# Refining a minibinder against a Chloroflexota transcriptional repressor

The surface this binder covers is a helical face of a transcriptional repressor from Chloroflexota, rich in arginine, with nonpolar side chains among the charges and loops on either side. Every structure and binding outcome described here is computed, not measured.

Target sequence: MPQPTLSQRAQRLRDSGYKLTHARLTVLTVIESADGHLTSAELLDRVNETDATIGRASVFRALDLFTRLSLVRPTYIDSSVTPTYVLMPNGHHHHIICTRCSKVIEFEDCGLTPLKQELETRLHVQLTGHLLEFYGLCGDCVDAPPLTEETE

Starting binder, 72 residues: QNYVSARVTPNITARLDDRGDLTVSLRRDGVTREATLEADNEGTDPAFDALDYSADDYALIFAAKRTLRALQ

Predicted complex (target, then binder):
């Protein structure tokens, strides 16, 4: 049976000089399979279901590393004091997060290539990445009945 | 030796040294326990896990670690 191809995020982890340990690959695979938002507790539960020998410290060490390498991002939804972890986009895959229902709308091709070129020229730098995320109301929430228009 | 520290909860403190090692102290029932999570540890850490933190406490500890790293 052929070995699975490493995801682009797993390749970025290796290319950043880190070993692809079993714990790191397991954590990354779990969050990539969810294709979105996992709380710390949900992520820990899913990792333990996959391999109970992976300790809690290893899971959170991996999340800390992934956050530092911009593979994932901690996000605080609905005034939570603990984060939900969201996949950082690979390349130009970016997110719009609905502030009412927490729906995630993914988009590509953010249109920033002209800005990138201008900044590289004007500031004499080479840009190797960017982060773009919007917060707003999804189409359902923009058109929602009055009961969904309550604000905090 | 240099480190930065933070109170994570009333009973949990964390400090981060310049090597990236995170030491967490738990005070429970008048007893203080400590464990250190080394920056380059890729395996399990039974001493750290034995402090019996909840998933939420783990999340807060590592959020504090990120803040402490930014202060160095």
């Amino acid at each position: 049976m052929p070995q699975p191809t490493l995801s682009q995020r797993a390749q970025r982890l290796r290319d950043s000089g880190y070993k692809l340990t079993h714990a790191r690959l397991t954590v990354l695979t779990v969050i990539e399979s969810a294709d979105g938002h996992l709380t710390s507790a949900e992520l820990l539960d899913r990792v333990n279901e996959t391999d109970a020998t992976i300790g809690r410290a290893s899971v959170f060490r991996a999340l800390d590393l992934f956050t530092r390498l911009s593979l994932v991002r901690p996000t605080y939804i609905d005034s939570s004091v603990t984060p939900t972890y969201v996949l950082m986009p690979n390349g130009h895959h970016h997110h719009i997060i609905c502030t009412r229902c927490s729906k995630v709308i993914e988009f590509e091709d953010c249109g920033l290539t002209p800005l990138k070129q201008e900044l590289e020229t004007r500031l004499h730098v080479q840009l190797t990445g960017h982060l773009l995320e919007f917060y707003g109301l999804c189409g359902d929430c923009v058109d929602a009945p009055p009961l969904t228009e309550e604000t905090e | 030796q240099n480190y930065v520290s933070a109170r994570v909860t009333p009973n949990i403190t964390a400090r981060l040294d310049d090597r990236g090692d995170l030491t967490v102290s738990l005070r429970r029932d008048g007893v203080t326990r400590e464990a250190t999570l080394e920056a380059d540890n890729e395996g399990t850490d039974p001493a750290f896990d034995a402090l019996d933190y909840s998933a939420d406490d783990y999340a807060l500890i590592f959020a504090a670690k990120r803040t402490l790293r930014a202060l160095q």

The target helix presents Arg56, Ala57, Phe60, Arg61 and Asp64. Nearby lie its Lys19, Thr21 and Arg24, and a loop carrying Val81 to Pro83. The binder meets this surface with its fourth strand, two helices and their connecting loops. Each design modifies the running best, initially the starting binder.

## 1. E42I+T44S

With E42I+T44S, predicted binding deteriorates. In the binder's loop, Glu42 originally rests against target Thr21 and forms a salt bridge with Arg24, while Thr44 only grazes the target. The substitutions remove a charge and a methyl group. No reliable pose emerges, and the pair does not show which loss matters.

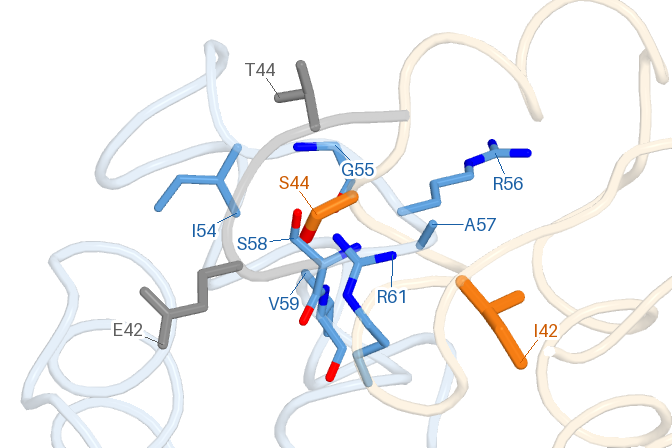
E42I+T44S laid onto the earlier pose near target Ser58 and Arg61, with old side chains gray, new ones orange and target residues blue. Throughout, dashed lines are the polar contacts of just the one model drawn; the text counts only contacts that most of the models share.

## 2. E42I

Swapped in alone, E42I leaves predicted binding about the same. Isoleucine gives up the salt bridge and merely brushes target Lys19, Thr21, Arg24 and Arg61. Binder Ala55 gains packing against target Leu44, while binder Asn41 loses its packing against Arg61. The salt bridge appears dispensable, pointing to T44S as the earlier liability, at least alongside Ile42. The starting binder stays.

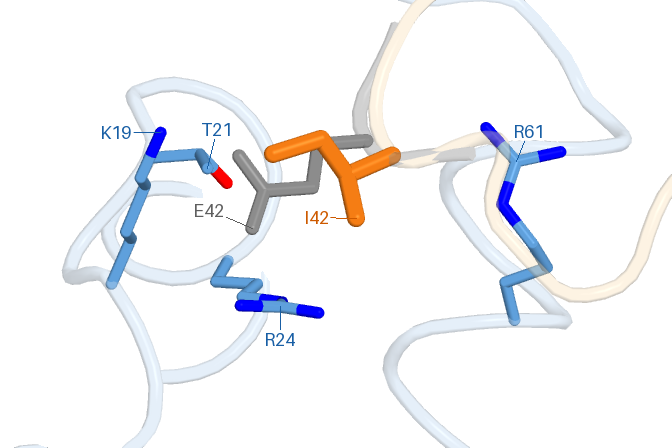
E42I beside target Lys19, Thr21, Arg24 and Arg61.

## 3. E42Q+F62A

Once E42Q+F62A is introduced, the binder is expected to hold more loosely, and its placement becomes uncertain. Phe62, on the binder's second helix, lies against target Phe60, Arg61 and Asp64, a span alanine cannot cover. That is the likelier cause, though glutamine at 42 is not tested separately.

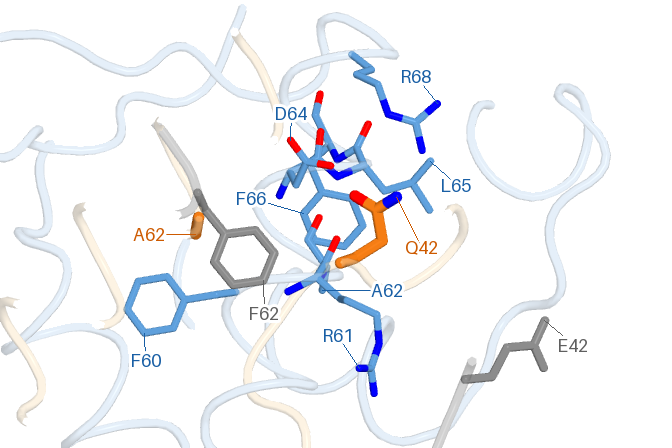
E42Q+F62A laid onto the earlier pose near target Phe60, Arg61 and Asp64.

## 4. E42I+Y53F

The E42I+Y53F mutant shows greatly enhanced predicted binding. Binder Ile42 now packs against target Lys19, and Phe53 keeps the backbone hydrogen bond that Tyr53 makes from its loop to target Arg56. The shifts at binder Ala55 and Asn41 recur.

Since E42I alone is neutral, removing the tyrosine hydroxyl makes the difference in this background, although the contacts do not reveal why. Both substitutions are carried forward as the running best.

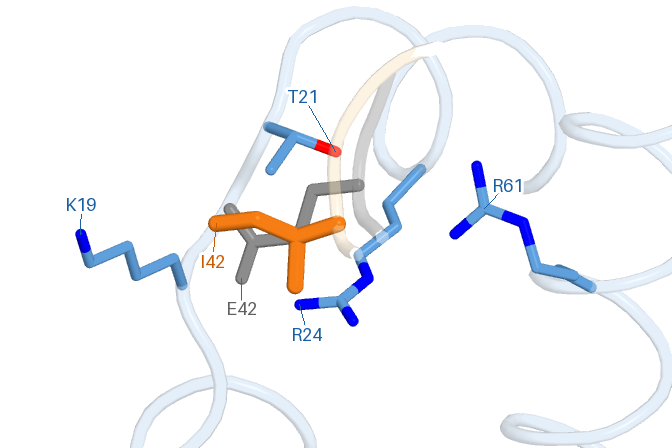
E42I beside target Lys19, Thr21, Arg24 and Arg61.

## 5. Y58R

Next comes Y58R, predicted to be a far looser binder than the running best. Tyr58, on the binder's second helix, packs against target Arg56, Ala57 and Phe60. Arginine replaces that ring with a flexible, positive side chain beside another arginine, plausibly a poor match. No dependable pose results.

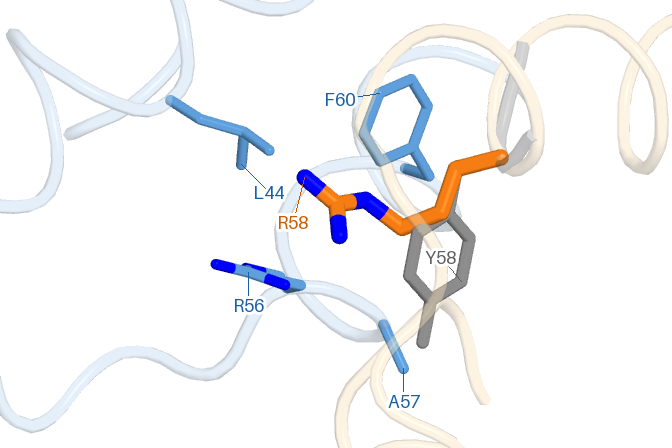
Y58R laid onto the earlier pose near target Arg56, Ala57 and Phe60.

## 6. Y58K

For Y58K, predicted binding deteriorates sharply, again without a settled pose. Lysine has a hydrocarbon stem but no flat face to offer target Phe60. Lost ring packing and repulsion from target Arg56 could both contribute.

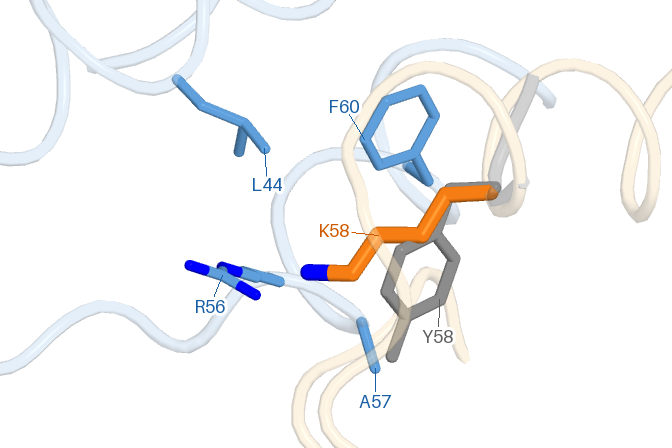
Y58K laid onto the earlier pose near target Arg56, Ala57 and Phe60.

## 7. L37A+F48T

Swapped into the running best, L37A+F48T severely impairs modelled binding and leaves the pose unresolved. Leu37, on the binder's fourth strand, leans on target Arg61, and Phe48, on its first helix, covers target Ala57. Shrinking both probably removes nonpolar packing, but their shares cannot be separated.

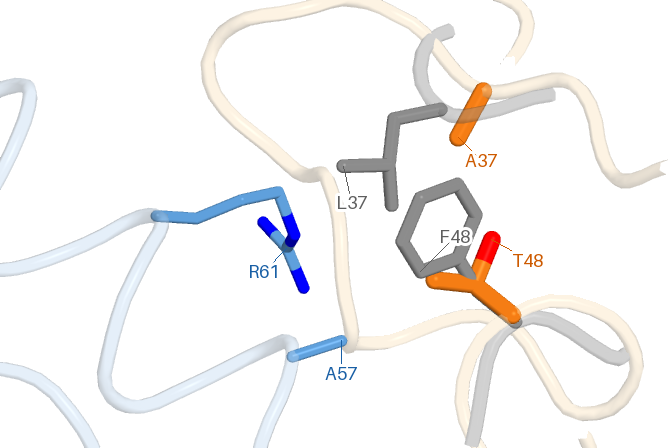
L37A+F48T laid onto the earlier pose near target Ala57 and Arg61.

## 8. L60F

With L60F in place, the binder is expected to hold about as before. Leu60, on its second helix, touches target Val81 and Thr82. The larger phenylalanine keeps only the Val81 contact, and binder Ala55 loses its packing against target Leu44. Extra bulk brings no evident benefit, so leucine stays.

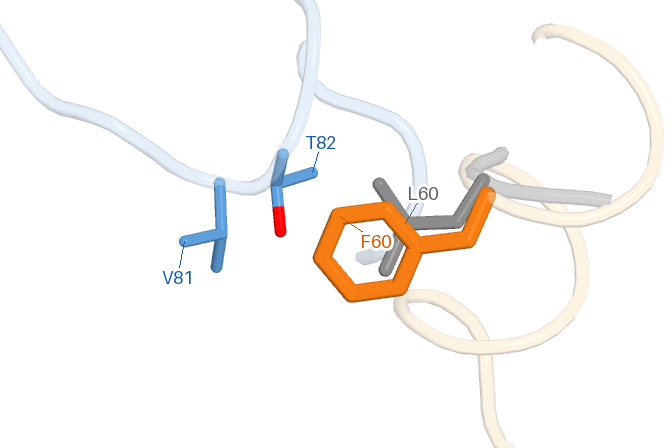
L60F beside target Val81 and Thr82.

## 9. D49Y+F62T

In the D49Y+F62T mutant, predicted binding is greatly diminished and no convincing pose remains. Asp49, on the binder's first helix, hydrogen-bonds to the backbone of target Ala57. Tyrosine replaces this compact acceptor with a bulky ring, while threonine removes the ring at binder position 62. Either could be responsible.

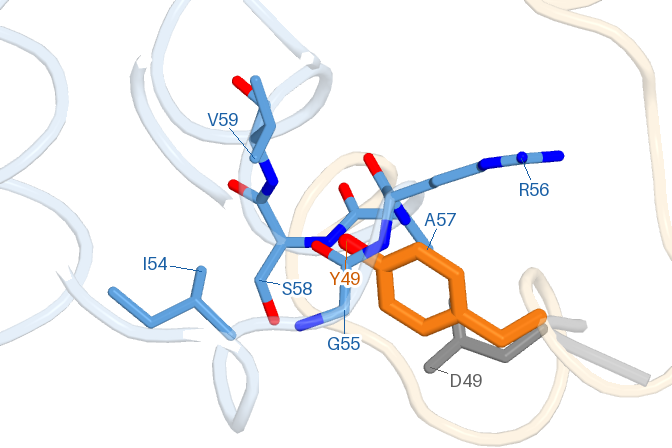
D49Y laid onto the earlier pose near target Arg56, Ala57 and Ser58.

## 10. F62I

F62I yields a binder predicted to be far looser, with no reliable placement. Isoleucine is still hydrophobic, but it is shorter and branches near the backbone. The patch formed by target Phe60, Arg61 and Asp64 seems to need the reach and flat face of phenylalanine.

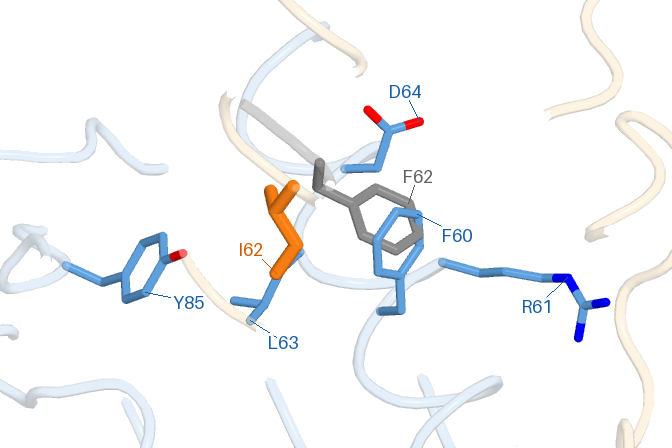
F62I beside target Phe60, Arg61 and Asp64.

## 11. Y58I+R69Y

With Y58I+R69Y, predicted binding deteriorates. Binder Ile58 still meets target Arg56 and Phe60 but misses Ala57. Tyr69 removes a positive charge from the binder's second helix near target Arg68, yet makes no lasting contact.

Binder Glu38 and Asn41 gain contacts with target Arg61, binder Ala59 reaches Phe60, and binder Gly43 loses its backbone hydrogen bond to Arg61. Poorer coverage at 58 may explain the decline, though neither substitution is isolated.

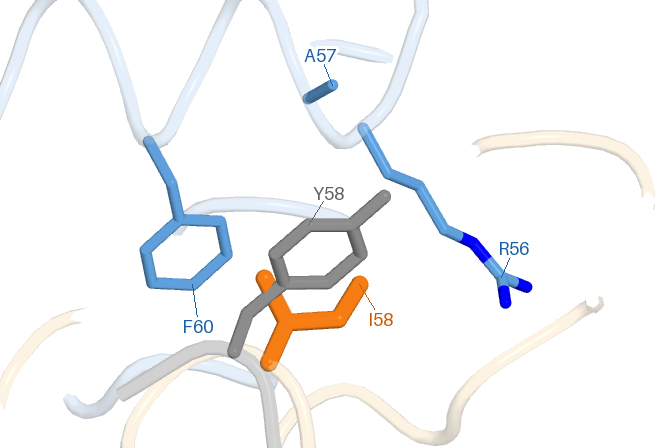
Y58I beside target Arg56, Ala57 and Phe60.

## 12. I42L+L60E

Swapped in together, I42L+L60E hardly alters modelled binding. Binder Leu42 packs against target Lys19 as isoleucine does. Binder Glu60 gives up the packing against target Val81 and Thr82, only skimming the latter. Both positions seem tolerant, but the running best is kept.

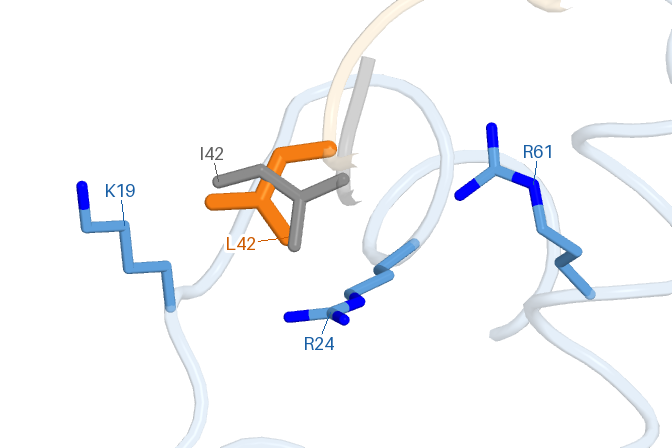
I42L beside target Lys19, Arg24 and Arg61.

## 13. D45Y+Y58K

Once D45Y+Y58K is introduced, the binder is expected to hold far more loosely and has no trustworthy pose. Its loop residue Asp45 packs against target Ala57 and forms a salt bridge with Arg61, which tyrosine cannot do. Y58K is already very damaging alone, so the cost of D45Y remains unknown.

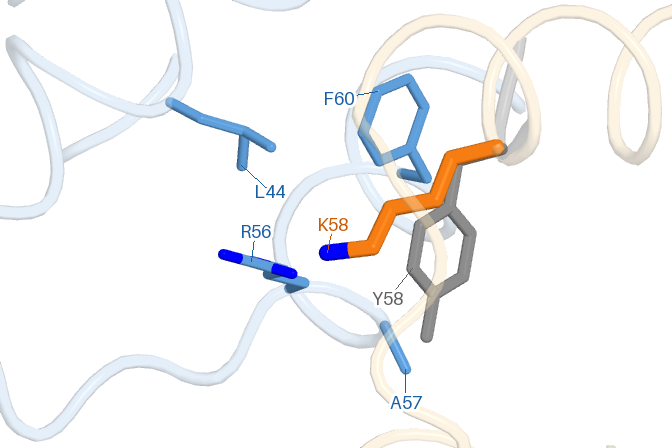
Y58K laid onto the earlier pose near target Arg56, Ala57 and Phe60.

## 14. D49T+F62L

The D49T+F62L mutant has greatly diminished predicted binding and an uncertain pose. Threonine lacks the carboxylate that binder Asp49 offers the backbone of target Ala57, and leucine lacks the ring that binder Phe62 lays against target Phe60. The result fits a need for that ring without isolating it.

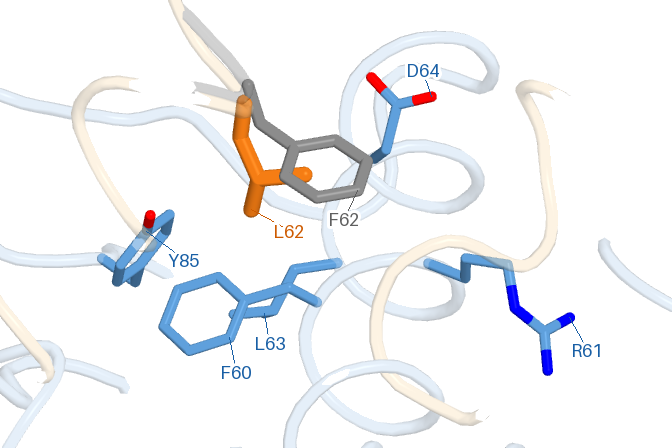
F62L laid onto the earlier pose near target Phe60, Arg61 and Asp64.

## 15. F53Q+A63S

F53Q+A63S is predicted to be a far looser binder and cannot be placed with confidence. Binder Ala63, on the second helix, scarcely reaches target Tyr76. Binder Phe53 bonds to target Arg56 through its backbone, which glutamine could also do. The ring may help shape the loop, but serine could also contribute to the loss.

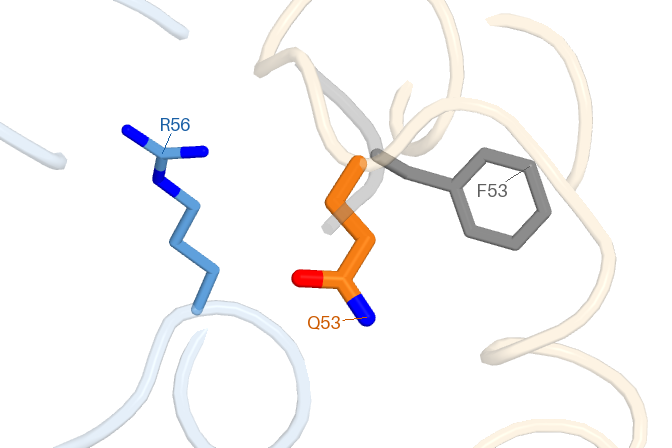
F53Q beside target Arg56.

## 16. Y58W

For Y58W, predicted binding deteriorates sharply. Tryptophan still packs against target Arg56, Ala57 and Phe60, but further along the helix binder Arg66 loses a salt bridge with target Asp64. The larger ring may displace that helix. Taken with the other replacements, this suggests that position 58 needs tyrosine's particular size and shape.

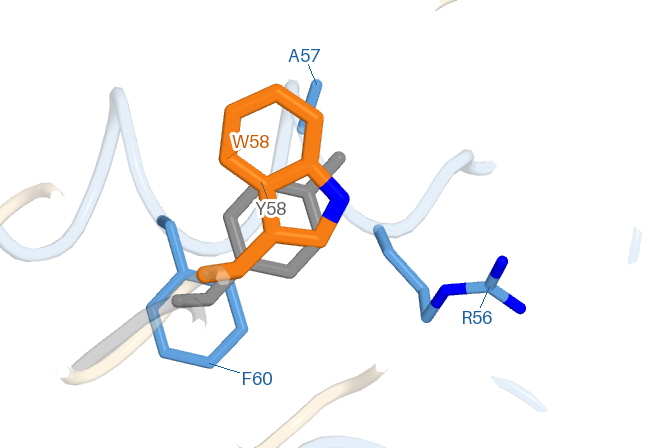
Y58W beside target Arg56, Ala57 and Phe60.

## 17. L26V

Swapped into the running best, L26V boosts predicted binding. Position 26 lies on the binder's third strand, and neither residue makes sustained contact with the target, so contacts do not explain the gain. Valine suits strands and may help the fold support its binding face. L26V is carried forward.

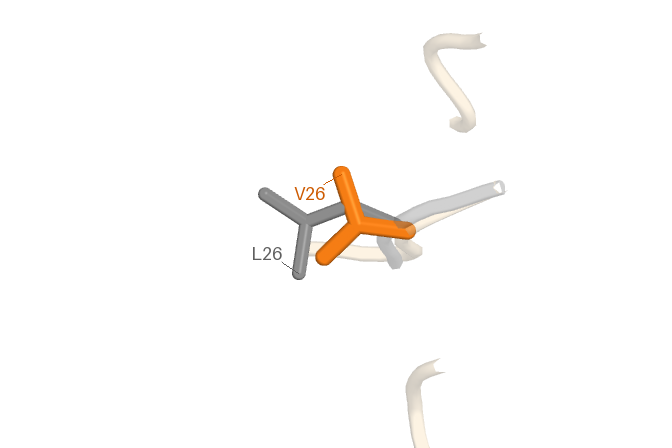
L26V, with no target residue close enough to be drawn.

## 18. D49Y

With D49Y added alone, the binder is expected to hold far more loosely, and no firm pose is found. This isolates binder position 49. Tyrosine probably forfeits the hydrogen bond to the backbone of target Ala57 and may also crowd the site.

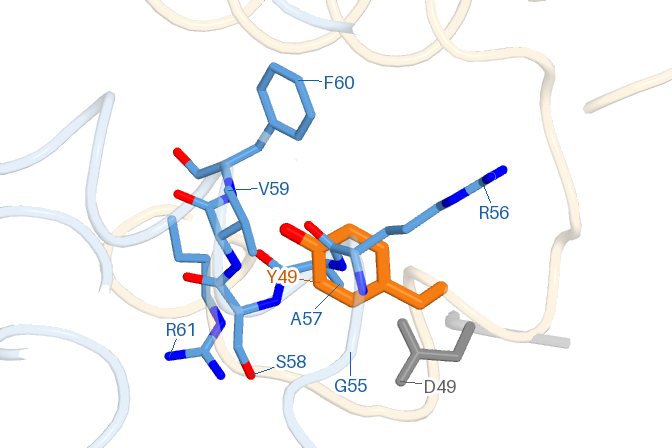
D49Y laid onto the earlier pose near target Arg56, Ala57 and Ser58.

## 19. I42F+R66K

In the I42F+R66K mutant, predicted binding is greatly diminished. Binder Ile42 packs against target Lys19 and Thr21, whereas Phe42 lies against Arg24 instead. Binder Arg66 lightly touches target Asp64, Thr67, Pro74 and Tyr76, while Lys66 keeps no persistent contact. Either the relocated packing or the shorter positive side chain could be at fault.

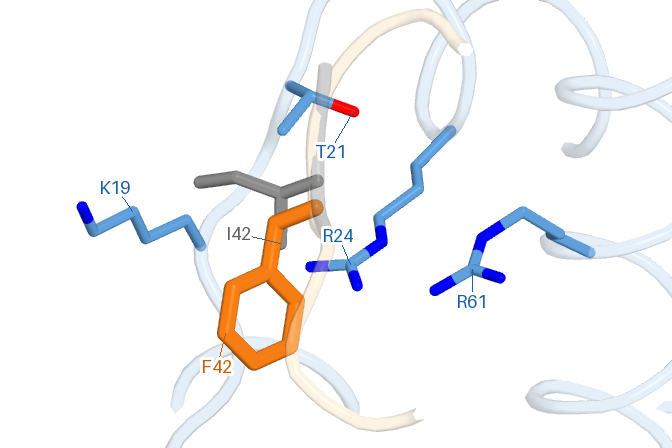
I42F beside target Lys19, Thr21, Arg24 and Arg61.

## The resulting binder

The overall best is design 17, carrying L26V+E42I+Y53F. It is predicted to bind far better than the starting binder, with a confidently modelled interface.

Final sequence: QNYVSARVTPNITARLDDRGDLTVSVRRDGVTREATLEADNIGTDPAFDALDFSADDYALIFAAKRTLRALQ

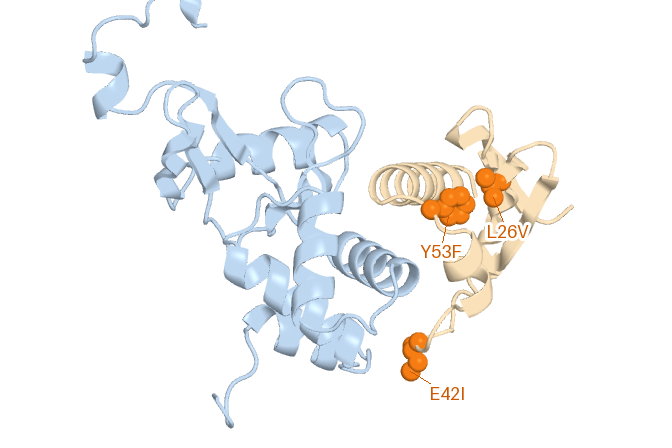
The final complex, with the target pale blue, the binder pale orange and side chains that differ from the start as orange spheres.

## What this target wants from a binder

The predictions favor closely fitted rings against the target helix: binder Tyr58 over Arg56, Ala57 and Phe60, and binder Phe62 over Phe60, Arg61 and Asp64. They also favor a compact acceptor, binder Asp49, at the backbone of target Ala57. Target Arg61 is surrounded by binder Leu37, the Asp45 carboxylate and the backbones of Asn41 and Gly43, while binder Lys65 pairs with target Asp64, though these contacts are not tested individually.

Phenylalanine is preferred at binder position 53, alongside an aliphatic residue at 42, and valine at 26, away from the interface. Binder position 60 appears permissive.

The predictions argue against positive charge or a larger ring at binder position 58, loss of the ring at 62, and tyrosine at 49. Paired substitutions also suggest caution about shrinking binder Leu37, Thr44 or Phe48, making position 53 polar, or combining Phe42 with Lys66.